# Fitting a minibinder to a pectinesterase inhibitor domain

How does a small protein grip a surface that is both greasy and acidic? This site on a pectinesterase inhibitor domain-containing protein from Pentapetalae mixes aromatic rings, small polar side chains and carboxylates on a helical face. Burying a ring is generally favorable, but stripping water from a polar group has a cost unless the binder supplies a partner.

Target sequence: MARHPFSKTPKDLAQAAVKVSLSRAKRVSNYLAQVSEAKDLKISKRQRGALSDCVEQISESVEELRQTLSELTHLRVETFRWQMSNAETWASAALTYEDTCLDGFQGVDGKELKSDVKRKIRNVGKVTSNALYMINRLDESRGKA

Starting minibinder, 86 residues: SSSRSRSERSRAAEKAIEKLERIIAALSSVSSSEAKRLVAKALSAIAKMNQKLDPSDPSDQRNMRRLEKAKRQLIAFKSHNRFLRR

A model of the two together, with the target as the first chain:
């Protein structure tokens, strides 16, 4: 990628960023499900509730990111701005689910598991935020006079 | 027929948009956590409704503009809500 700064179009960059976000969200979803189901895990009832909520919320984010990628891979000239608005909206929903999951751990800090979970969720949020940025750049690349 | 189908689609979209607009107006009266969940669900619903609308149909164009306004309001609320999260 860095070897050919002019070999990537804004569309290529947006698709790549969404693929990274989707892949990262899927890995975190699997991680959260495994941790949530581990019987030898010593966590409080509140921590378990936060994990359960996050499993659901990251699963929703994965689905939103799938919709985002679908829009970006089926762009048509006639509906471009409409499809870009939809991609932005789905990516925004994904980021919001990720933020909500992170919020659920605000009051349950203090243990190594929580630190690992929060770090993974923040990372997914960063890559999803970057995907949203690239989607906006793609939209602007066609909308500027 | 296609005329009845378009009228029914437009009426259904208007009802959904009215509900969405009421949800947006009520976001400041619920907890921050519940508001974020509603914002995420509303954004997803907007995108799903937009997929069903025909941008060449005048009644759908009006509904699409209302959905775009709602999207902007939700994004603005999300930004303020993130601010309050501190």
């Amino acid at each position: 990628m860095a070897r050919h700064p002019f070999s990537k179009t804004p569309k290529d960059l947006a698709q790549a960023a969404v693929k990274v976000s989707l892949s990262r969200a899927k890995r975190v979803s699997n991680y959260l499900a495994q941790v949530s189901e581990a019987k030898d895990l010593k966590i409080s009832k509140r921590q378990r509730g936060a994990l359960s909520d996050c499993v659901e919320q990251i699963s929703e984010s994965v689905e939103e990111l799938r919709q985002t990628l679908s829009e970006l891979t089926h762009l048509r000239v006639e509906t471009f701005r409409w499809q870009m608005s939809n991609a932005e909206t789905w990516a925004s929903a994904a980021l919001t689910y990720e933020d909500t999951c992170l919020d659920g751990f605000q009051g349950v800090d203090g243990k190594e598991l929580k630190s690992d979970v929060k770090r993974k969720i923040r990372n997914v949020g960063k890559v999803t935020s970057n995907a949203l940025y690239m989607i906006n750049r793609l939209d602007e690349s066609r909308g500027k006079a | 027929s296609s005329s009845r189908s378009r009228s029914e689609r437009s009426r259904a979209a208007e009802k959904a948009i009215e509900k969405l607009e009421r949800i947006i107006a009520a976001l400041s009266s619920v907890s921050s956590s519940e508001a974020k969940r509603l914002v995420a669900k509303a954004l997803s619903a907007i995108a799903k409704m937009n997929q069903k609308l025909d941008p060449s149909d005048p009644s759908d164009q009006r509904n699409m503009r209302r959905l775009e306004k709602a999207k902007r309001q939700l994004i603005a609320f999300k930004s303020h809500n993130r601010f309050l999260r501190r």

All structures and binding effects here are computed predictions, not experimental measurements. Each step changes the running best, initially the starting design, which meets the target mainly through its second and third helices.

## The middle of helix 2 and the acidic edge

Problem: Binder Leu43, on helix 2, rests against target Thr89, Ser92 and Ala93. What does Leu43Tyr do?

Solution: The variant is predicted to bind more weakly, so leucine stays. No reliable bound arrangement emerges. Tyrosine's length or its hydroxyl may be awkward against these small residues, though there are no contacts to confirm it.

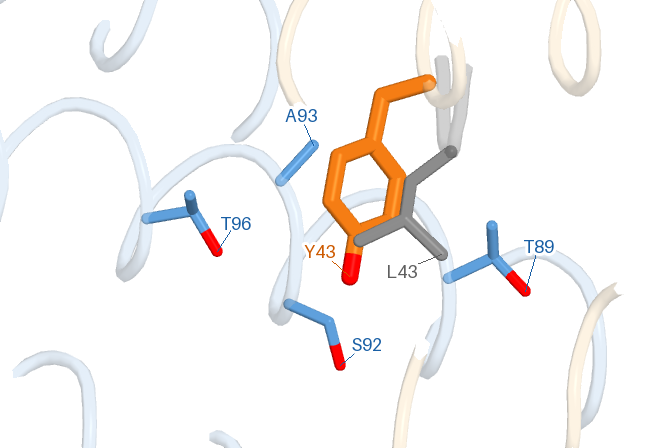
Leu43Tyr laid onto the earlier design's pose, with the old side chain gray, the new one orange and target Thr89, Ser92, Ala93 and Thr96 blue. In every panel, a dashed line is a polar contact in that particular model; the text follows the consensus of the predictions, so the two can differ.

Problem: Binder Lys36, on helix 2, forms a salt bridge with target Asp103, while Leu84, in the binder's tail loop, has no lasting partner. How does Lys36Ser/Leu84Val fare?

Solution: It is predicted to bind much more tightly and becomes the running best. Ser36 hydrogen-bonds to target Thr100, and Val84 makes no steady contact. Binder Arg37 and Arg82 gain salt bridges to target Asp53 and Asp99 respectively, while binder Lys78 loses its hydrogen bond to target Thr96. The short serine may let the helix settle better, but neither change is tested alone.

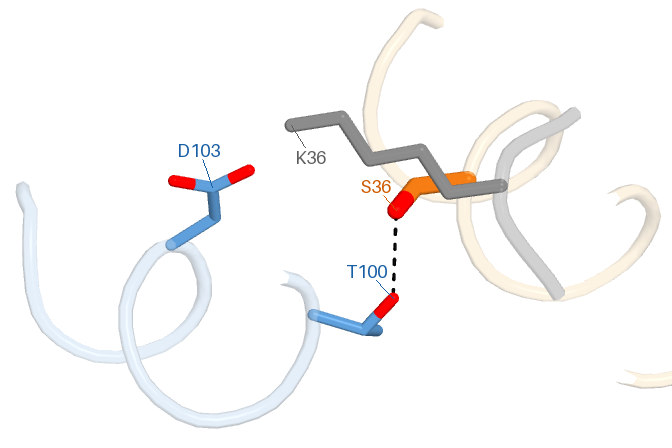
Lys36Ser beside target Thr100 and Asp103.

Problem: On binder helix 3, Glu68 hydrogen-bonds to target Ser85, and Lys78 lies against target Thr96 while pairing with Asp99. What follows from Glu68Asn/Lys78Pro?

Solution: Predicted binding is much weaker, and the pair is dropped. Asn68 keeps the hydrogen bond, but Pro78 loses touch with the target. New contacts from binder Phe83 to target Leu95, Asp99 and Ser129 do not compensate. Proline is the likelier culprit, since it removes a charge and tends to disrupt helices.

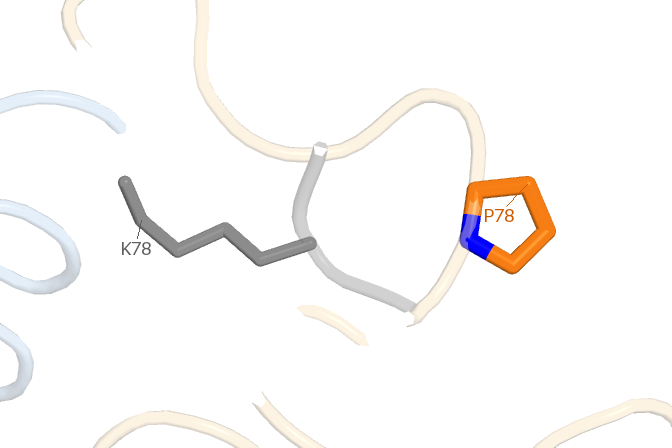
Lys78Pro, with the old binder laid onto the new pose and no target residue close enough to draw.

## Around the target's aromatic rings

Problem: Binder Ser44, on helix 2, hydrogen-bonds to target Glu64. What happens with Ser44Leu?

Solution: This design is predicted to bind more tightly and is carried forward. Leu44 nestles against target Glu64, Trp90 and Tyr97. Covering those rings with a nonpolar side chain probably outweighs the lost hydrogen bond, even though binder Arg37 also loses its salt bridge and binder Lys48 leaves target Trp90.

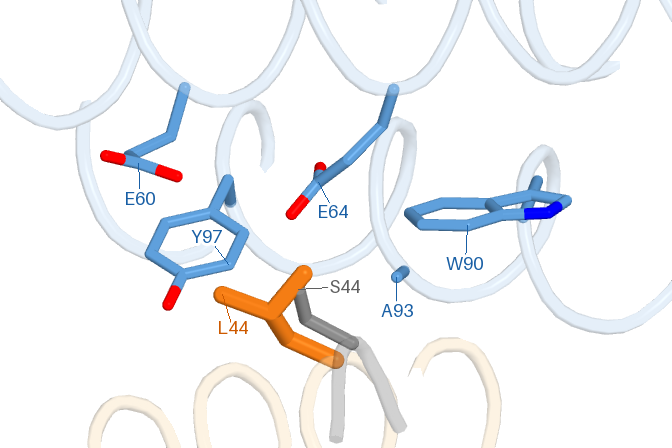
Ser44Leu among target Glu60, Glu64, Trp90, Ala93 and Tyr97.

Problem: Binder Asn50, on helix 2, touches target Trp82, and the binder's own Arg82, in the tail, pairs with target Asp99. What about Asn50Gly/Arg82Asn?

Solution: The result is predicted to bind much more weakly and is set aside. Its placement on the target is uncertain. Glycine plausibly uncovers the tryptophan and loosens the helix, while asparagine cannot form the salt bridge.

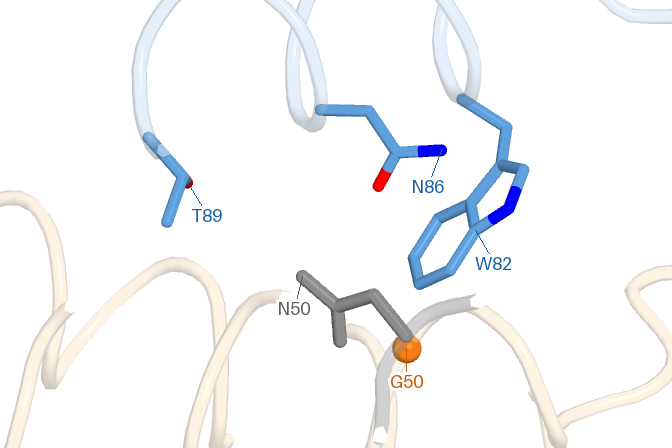
Asn50Gly near target Trp82, Asn86 and Thr89.

## The helical face and the tail

Problem: Binder Glu68 bonds to target Ser85 but sits near the like charge of target Glu88. In the binder's tail, Arg85 pairs with target Asp103. How does Glu68Tyr/Arg85Met compare?

Solution: Much weaker binding is predicted, leaving the running best in place. No dependable complex forms in the prediction. Any relief from repulsion may be outweighed by tyrosine's bulk or by removing the tail's salt bridge.

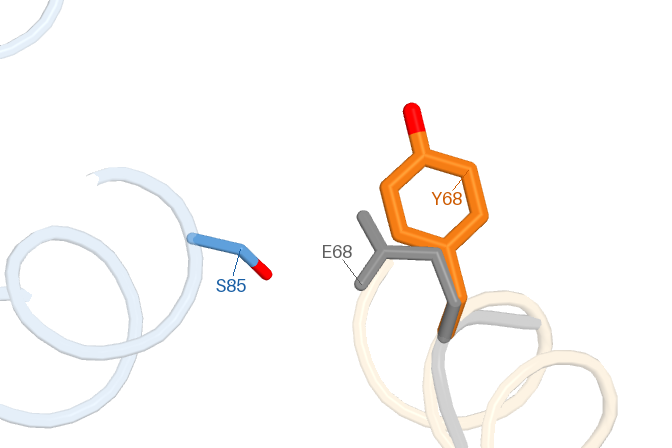
Glu68Tyr laid onto the earlier design's pose, beside target Ser85.

Problem: On binder helix 2, Ala40 meets target Thr96 and Tyr97, and Ala47 meets target Thr89 and Trp90. What does Ala40Gly/Ala47Pro do?

Solution: It is predicted to bind much more weakly and is discarded. The binder finds no clear seat. Alanine favors helices and fits tight spaces, whereas glycine adds flexibility and proline breaks backbone hydrogen bonding, so the helix itself may suffer.

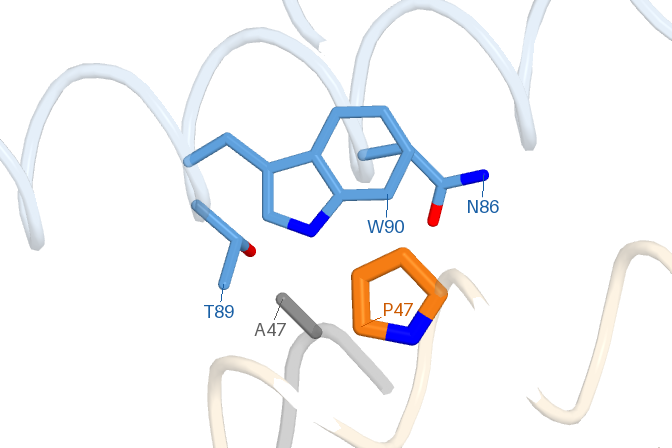
Ala47Pro near target Asn86, Thr89 and Trp90.

Problem: Binder Leu44 covers target Glu64, Trp90 and Tyr97, and binder Arg85 pairs with target Asp103. Where does Leu44Pro/Arg85His lead?

Solution: The pair is predicted to bind much more weakly and is not kept. With the bound geometry unresolved, the likely explanations are a proline kink in mid-helix and a histidine too short and too seldom charged to replace arginine.

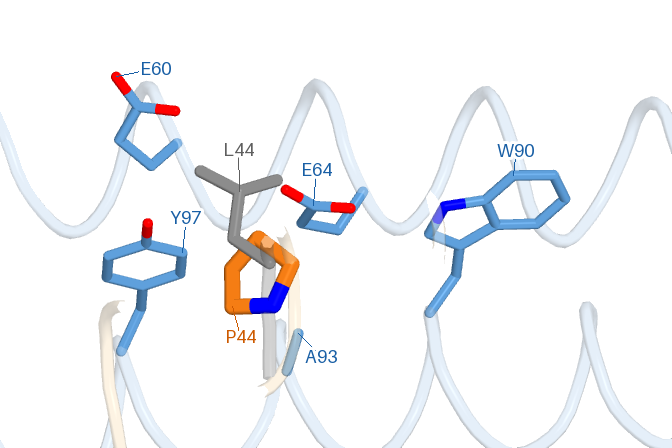
Leu44Pro among target Glu60, Glu64, Trp90, Ala93 and Tyr97.

## Along the length of helix 2

Problem: Binder Ser32, early in helix 2, has no steady contact with the target. Does Ser32Gln matter?

Solution: It does: predicted binding is much weaker, and serine stays. The variant cannot be placed reliably, and the contacts do not explain why. Serine often stabilizes the start of a helix, but that role is only a guess here.

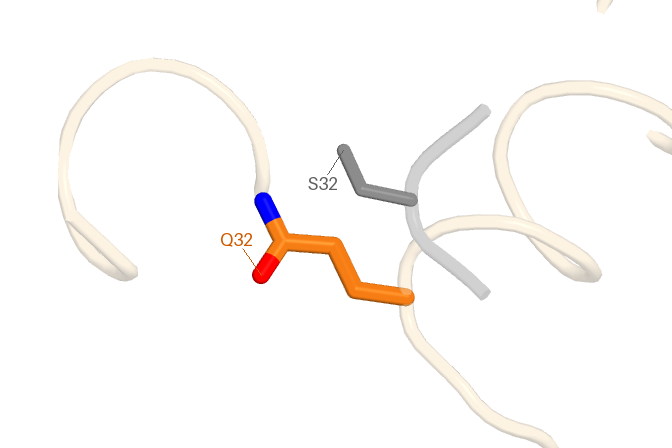
Ser32Gln, with no target residue close enough to draw.

Problem: Binder Arg37 now just grazes target Thr100, while binder Arg85 bridges to target Asp103. What comes of Arg37Tyr/Arg85Lys?

Solution: This variant is predicted to bind much more weakly, so both arginines remain. No trustworthy arrangement is available to inspect. Tyrosine removes a positive charge near an acidic surface, and lysine has less reach than arginine; either could contribute.

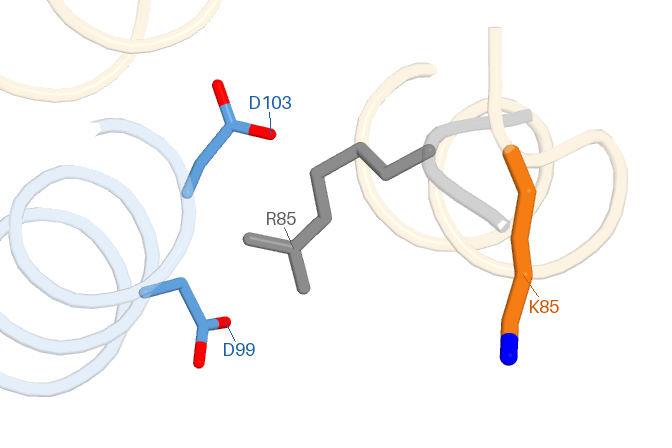
Arg85Lys laid onto the earlier design's pose, near target Asp99 and Asp103.

Problem: Binder Lys41 brushes target Tyr97, and binder Asn50 lies against target Trp82. How does Lys41Tyr/Asn50Phe fare?

Solution: The prediction is for much weaker binding, and the running best stands. There is no well-defined complex. Adding rings near target rings is apparently not enough, perhaps because position 50 also faces polar groups, or because the lysine's charge is useful.

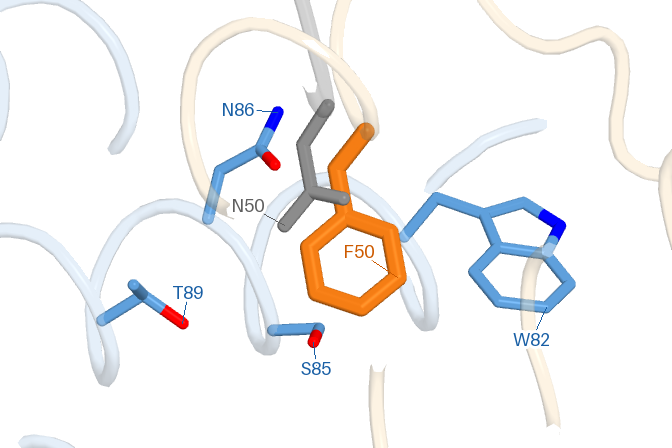
Asn50Phe near target Trp82, Ser85, Asn86 and Thr89.

Problem: Binder Leu43 now sits on target Ser92 and Ala93, with binder Asn50 still on target Trp82. What does Leu43Phe/Asn50Arg do?

Solution: It is predicted to bind much more tightly and takes over as the running best. Phe43 keeps leucine's partners. Arg50 lies along target Trp82 and Ser85, hydrogen-bonding to the Trp82 backbone and to Ser85 and Asn86. Binder Leu53 also reaches that tryptophan, while binder Lys71 loses hydrogen bonds to target Thr89 and the Ser85 backbone.

Arginine's long stem and polar tip seem well matched to this mixed patch, though the credit belongs to the pair. Phenylalanine's acceptance hints that tyrosine's earlier trouble lies in its hydroxyl, but the surrounding binder differs too.

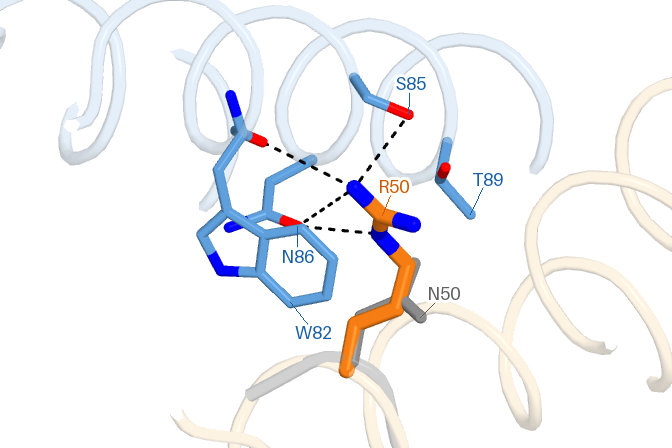
Asn50Arg near target Trp82, Ser85, Asn86 and Thr89.

## The patch around target Trp90 and Tyr97

Problem: Binder Leu44 contacts target Glu64, Trp90 and Tyr97, and binder Lys78 engages target Thr96 and Asp99. What follows from Leu44Ser/Lys78Val?

Solution: Binding is predicted to be much weaker, and neither change survives. Ser44 regains its hydrogen bond to target Glu64 but leaves the rings, and Val78 holds no steady contact. A restored bridge from binder Arg82 to target Asp99 apparently cannot cover these losses.

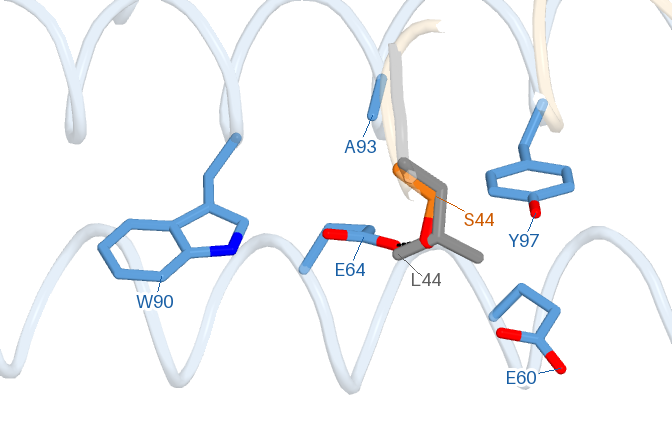
Leu44Ser among target Glu60, Glu64, Trp90, Ala93 and Tyr97.

Problem: Binder Leu44 touches an acid, target Glu64, as well as the rings. What does Leu44Lys do alone?

Solution: The lysine variant is predicted to bind much more weakly, so leucine stays. Lys44 forms a salt bridge with target Glu60 and gives up leucine's packing. This isolated change suggests that nonpolar coverage is worth more here than a charge pair.

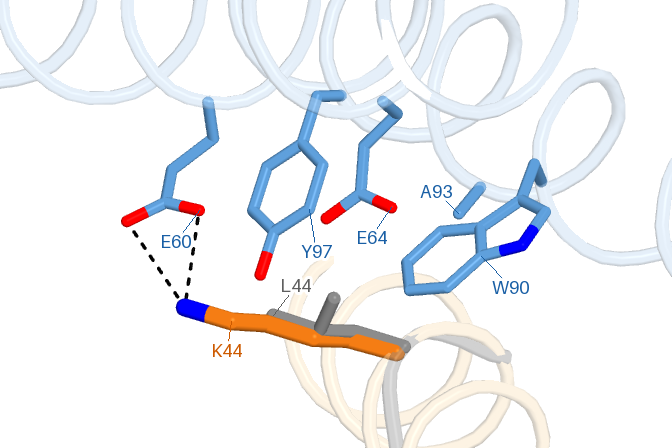
Leu44Lys among target Glu60, Glu64, Trp90, Ala93 and Tyr97.

Problem: Binder Val84 now leans on target Leu102, while binder Leu44 occupies the aromatic patch. How does Leu44Lys/Val84Leu compare?

Solution: It too is predicted to bind much more weakly and is dropped. Lys44 pairs with target Glu60 and touches Tyr97, but misses Trp90, and Leu84 loses the contact with target Leu102. Since the lysine alone causes a large predicted loss, the share due to position 84 is unclear.

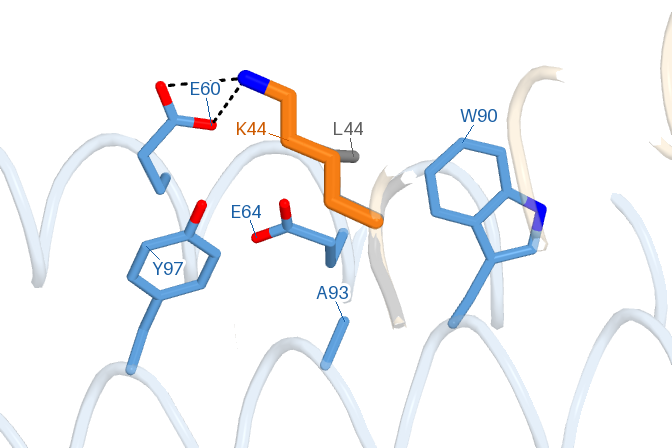
Leu44Lys in the paired variant, with target Glu60, Glu64, Trp90, Ala93 and Tyr97.

Problem: Binder Ser36 hydrogen-bonds to target Thr100 through both backbone and side chain, and binder Leu44 covers the rings. What happens with Ser36Lys/Leu44Ser?

Solution: Restoring these starting residues gives much weaker predicted binding, and the running best holds. Lys36 touches target Thr100 and bridges to Asp103, Ser44 bonds to target Glu64, and binder Arg50 loses its bond to the target Trp82 backbone. Lost ring coverage probably contributes, perhaps with a shift of the helix.

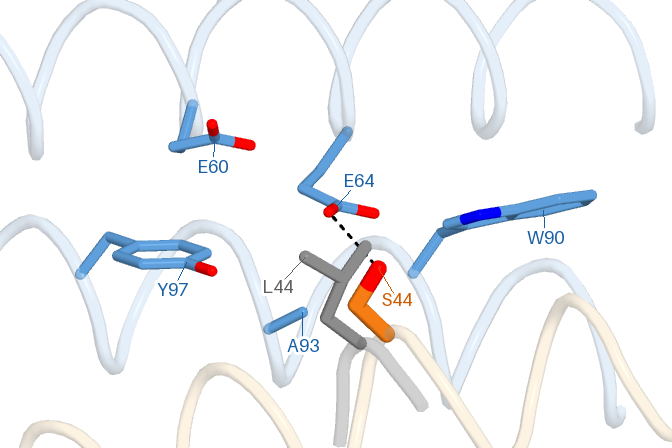
Leu44Ser beside target Glu60, Glu64, Trp90, Ala93 and Tyr97.

## The stretch from target Trp82 to Ala93

Problem: Binder Phe43 rests on target Ser92 and Ala93, and binder Arg50 bonds to target Trp82, Ser85 and Asn86. What about Phe43Met/Arg50Ile?

Solution: This pair is predicted to bind much more weakly and is not adopted. Its position on the target is unsettled. Isoleucine cannot supply arginine's side-chain hydrogen bonds, a plausible cause, although flexible methionine may also fit less well.

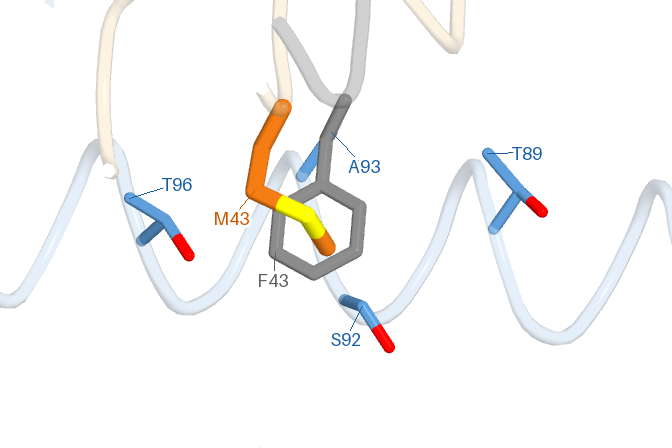
Phe43Met near target Thr89, Ser92, Ala93 and Thr96.

Problem: Binder Ala47 tucks against target Thr89 and Trp90. On binder helix 3, Lys71 bonds to target Ser85, pairs with Glu88 and touches Thr89. What does Ala47Trp/Lys71His do?

Solution: Much weaker binding is predicted, and both changes are discarded. No convincing complex emerges. Tryptophan probably overfills alanine's space, and histidine is unlikely to preserve the salt bridge.

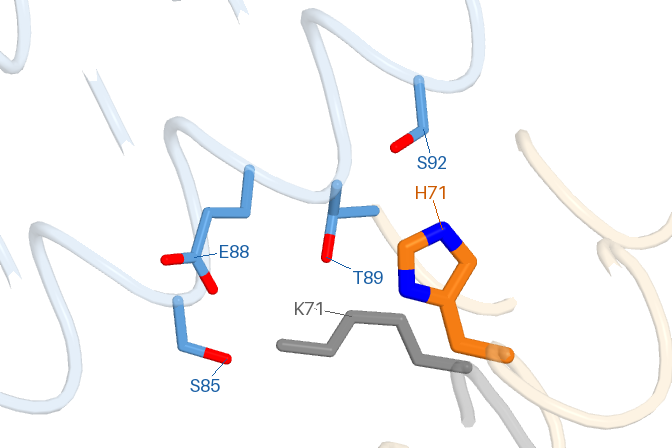
Lys71His near target Ser85, Glu88, Thr89 and Ser92.

## The whole interface

The best design overall carries Lys36Ser/Leu43Phe/Ser44Leu/Asn50Arg/Leu84Val and is predicted to bind much more tightly than the start, with a confidently modelled interface.

Final sequence: SSSRSRSERSRAAEKAIEKLERIIAALSSVSSSEASRLVAKAFLAIAKMRQKLDPSDPSDQRNMRRLEKAKRQLIAFKSHNRFVRR

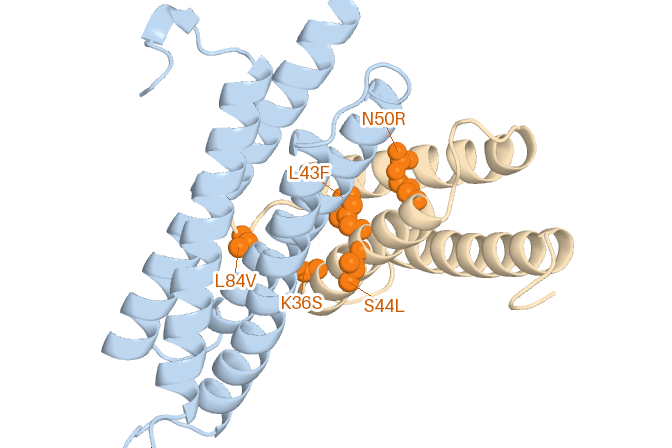
The final complex, with the target pale blue, the binder pale orange and side chains that differ from the start as orange spheres.

The predictions favor a binder whose helix 2 has a nonpolar center and polar ends. The clearest evidence is for leucine at binder position 44, over target Trp90 and Tyr97, where it outperforms serine and lysine in single changes. Around it, binder Ala40 and Ala47 fit close against the target, with Val39, Phe43 and Ile46 extending the packing.

At the ends, the favored design has a small hydrogen-bonding Ser36 facing target Thr100 and a long Arg50 spanning target Trp82, Ser85 and Asn86, although each arrives with a companion change. Binder Leu53, Pro55 and Met64 also gather around that tryptophan. On helix 3, positive Lys71 and Lys78 answer target Glu88 and Asp99, and the tail's Val84 touches target Leu102.

The predictions disfavor tyrosine at binder position 43 and, for unclear reasons, glutamine at 32. Paired changes also argue against proline or glycine in the contacting helices, bulk at 47, purely nonpolar residues at 50 and replacing Arg85. Even on this acidic target, they favor keeping the aromatic patch covered over trading that packing for a salt bridge.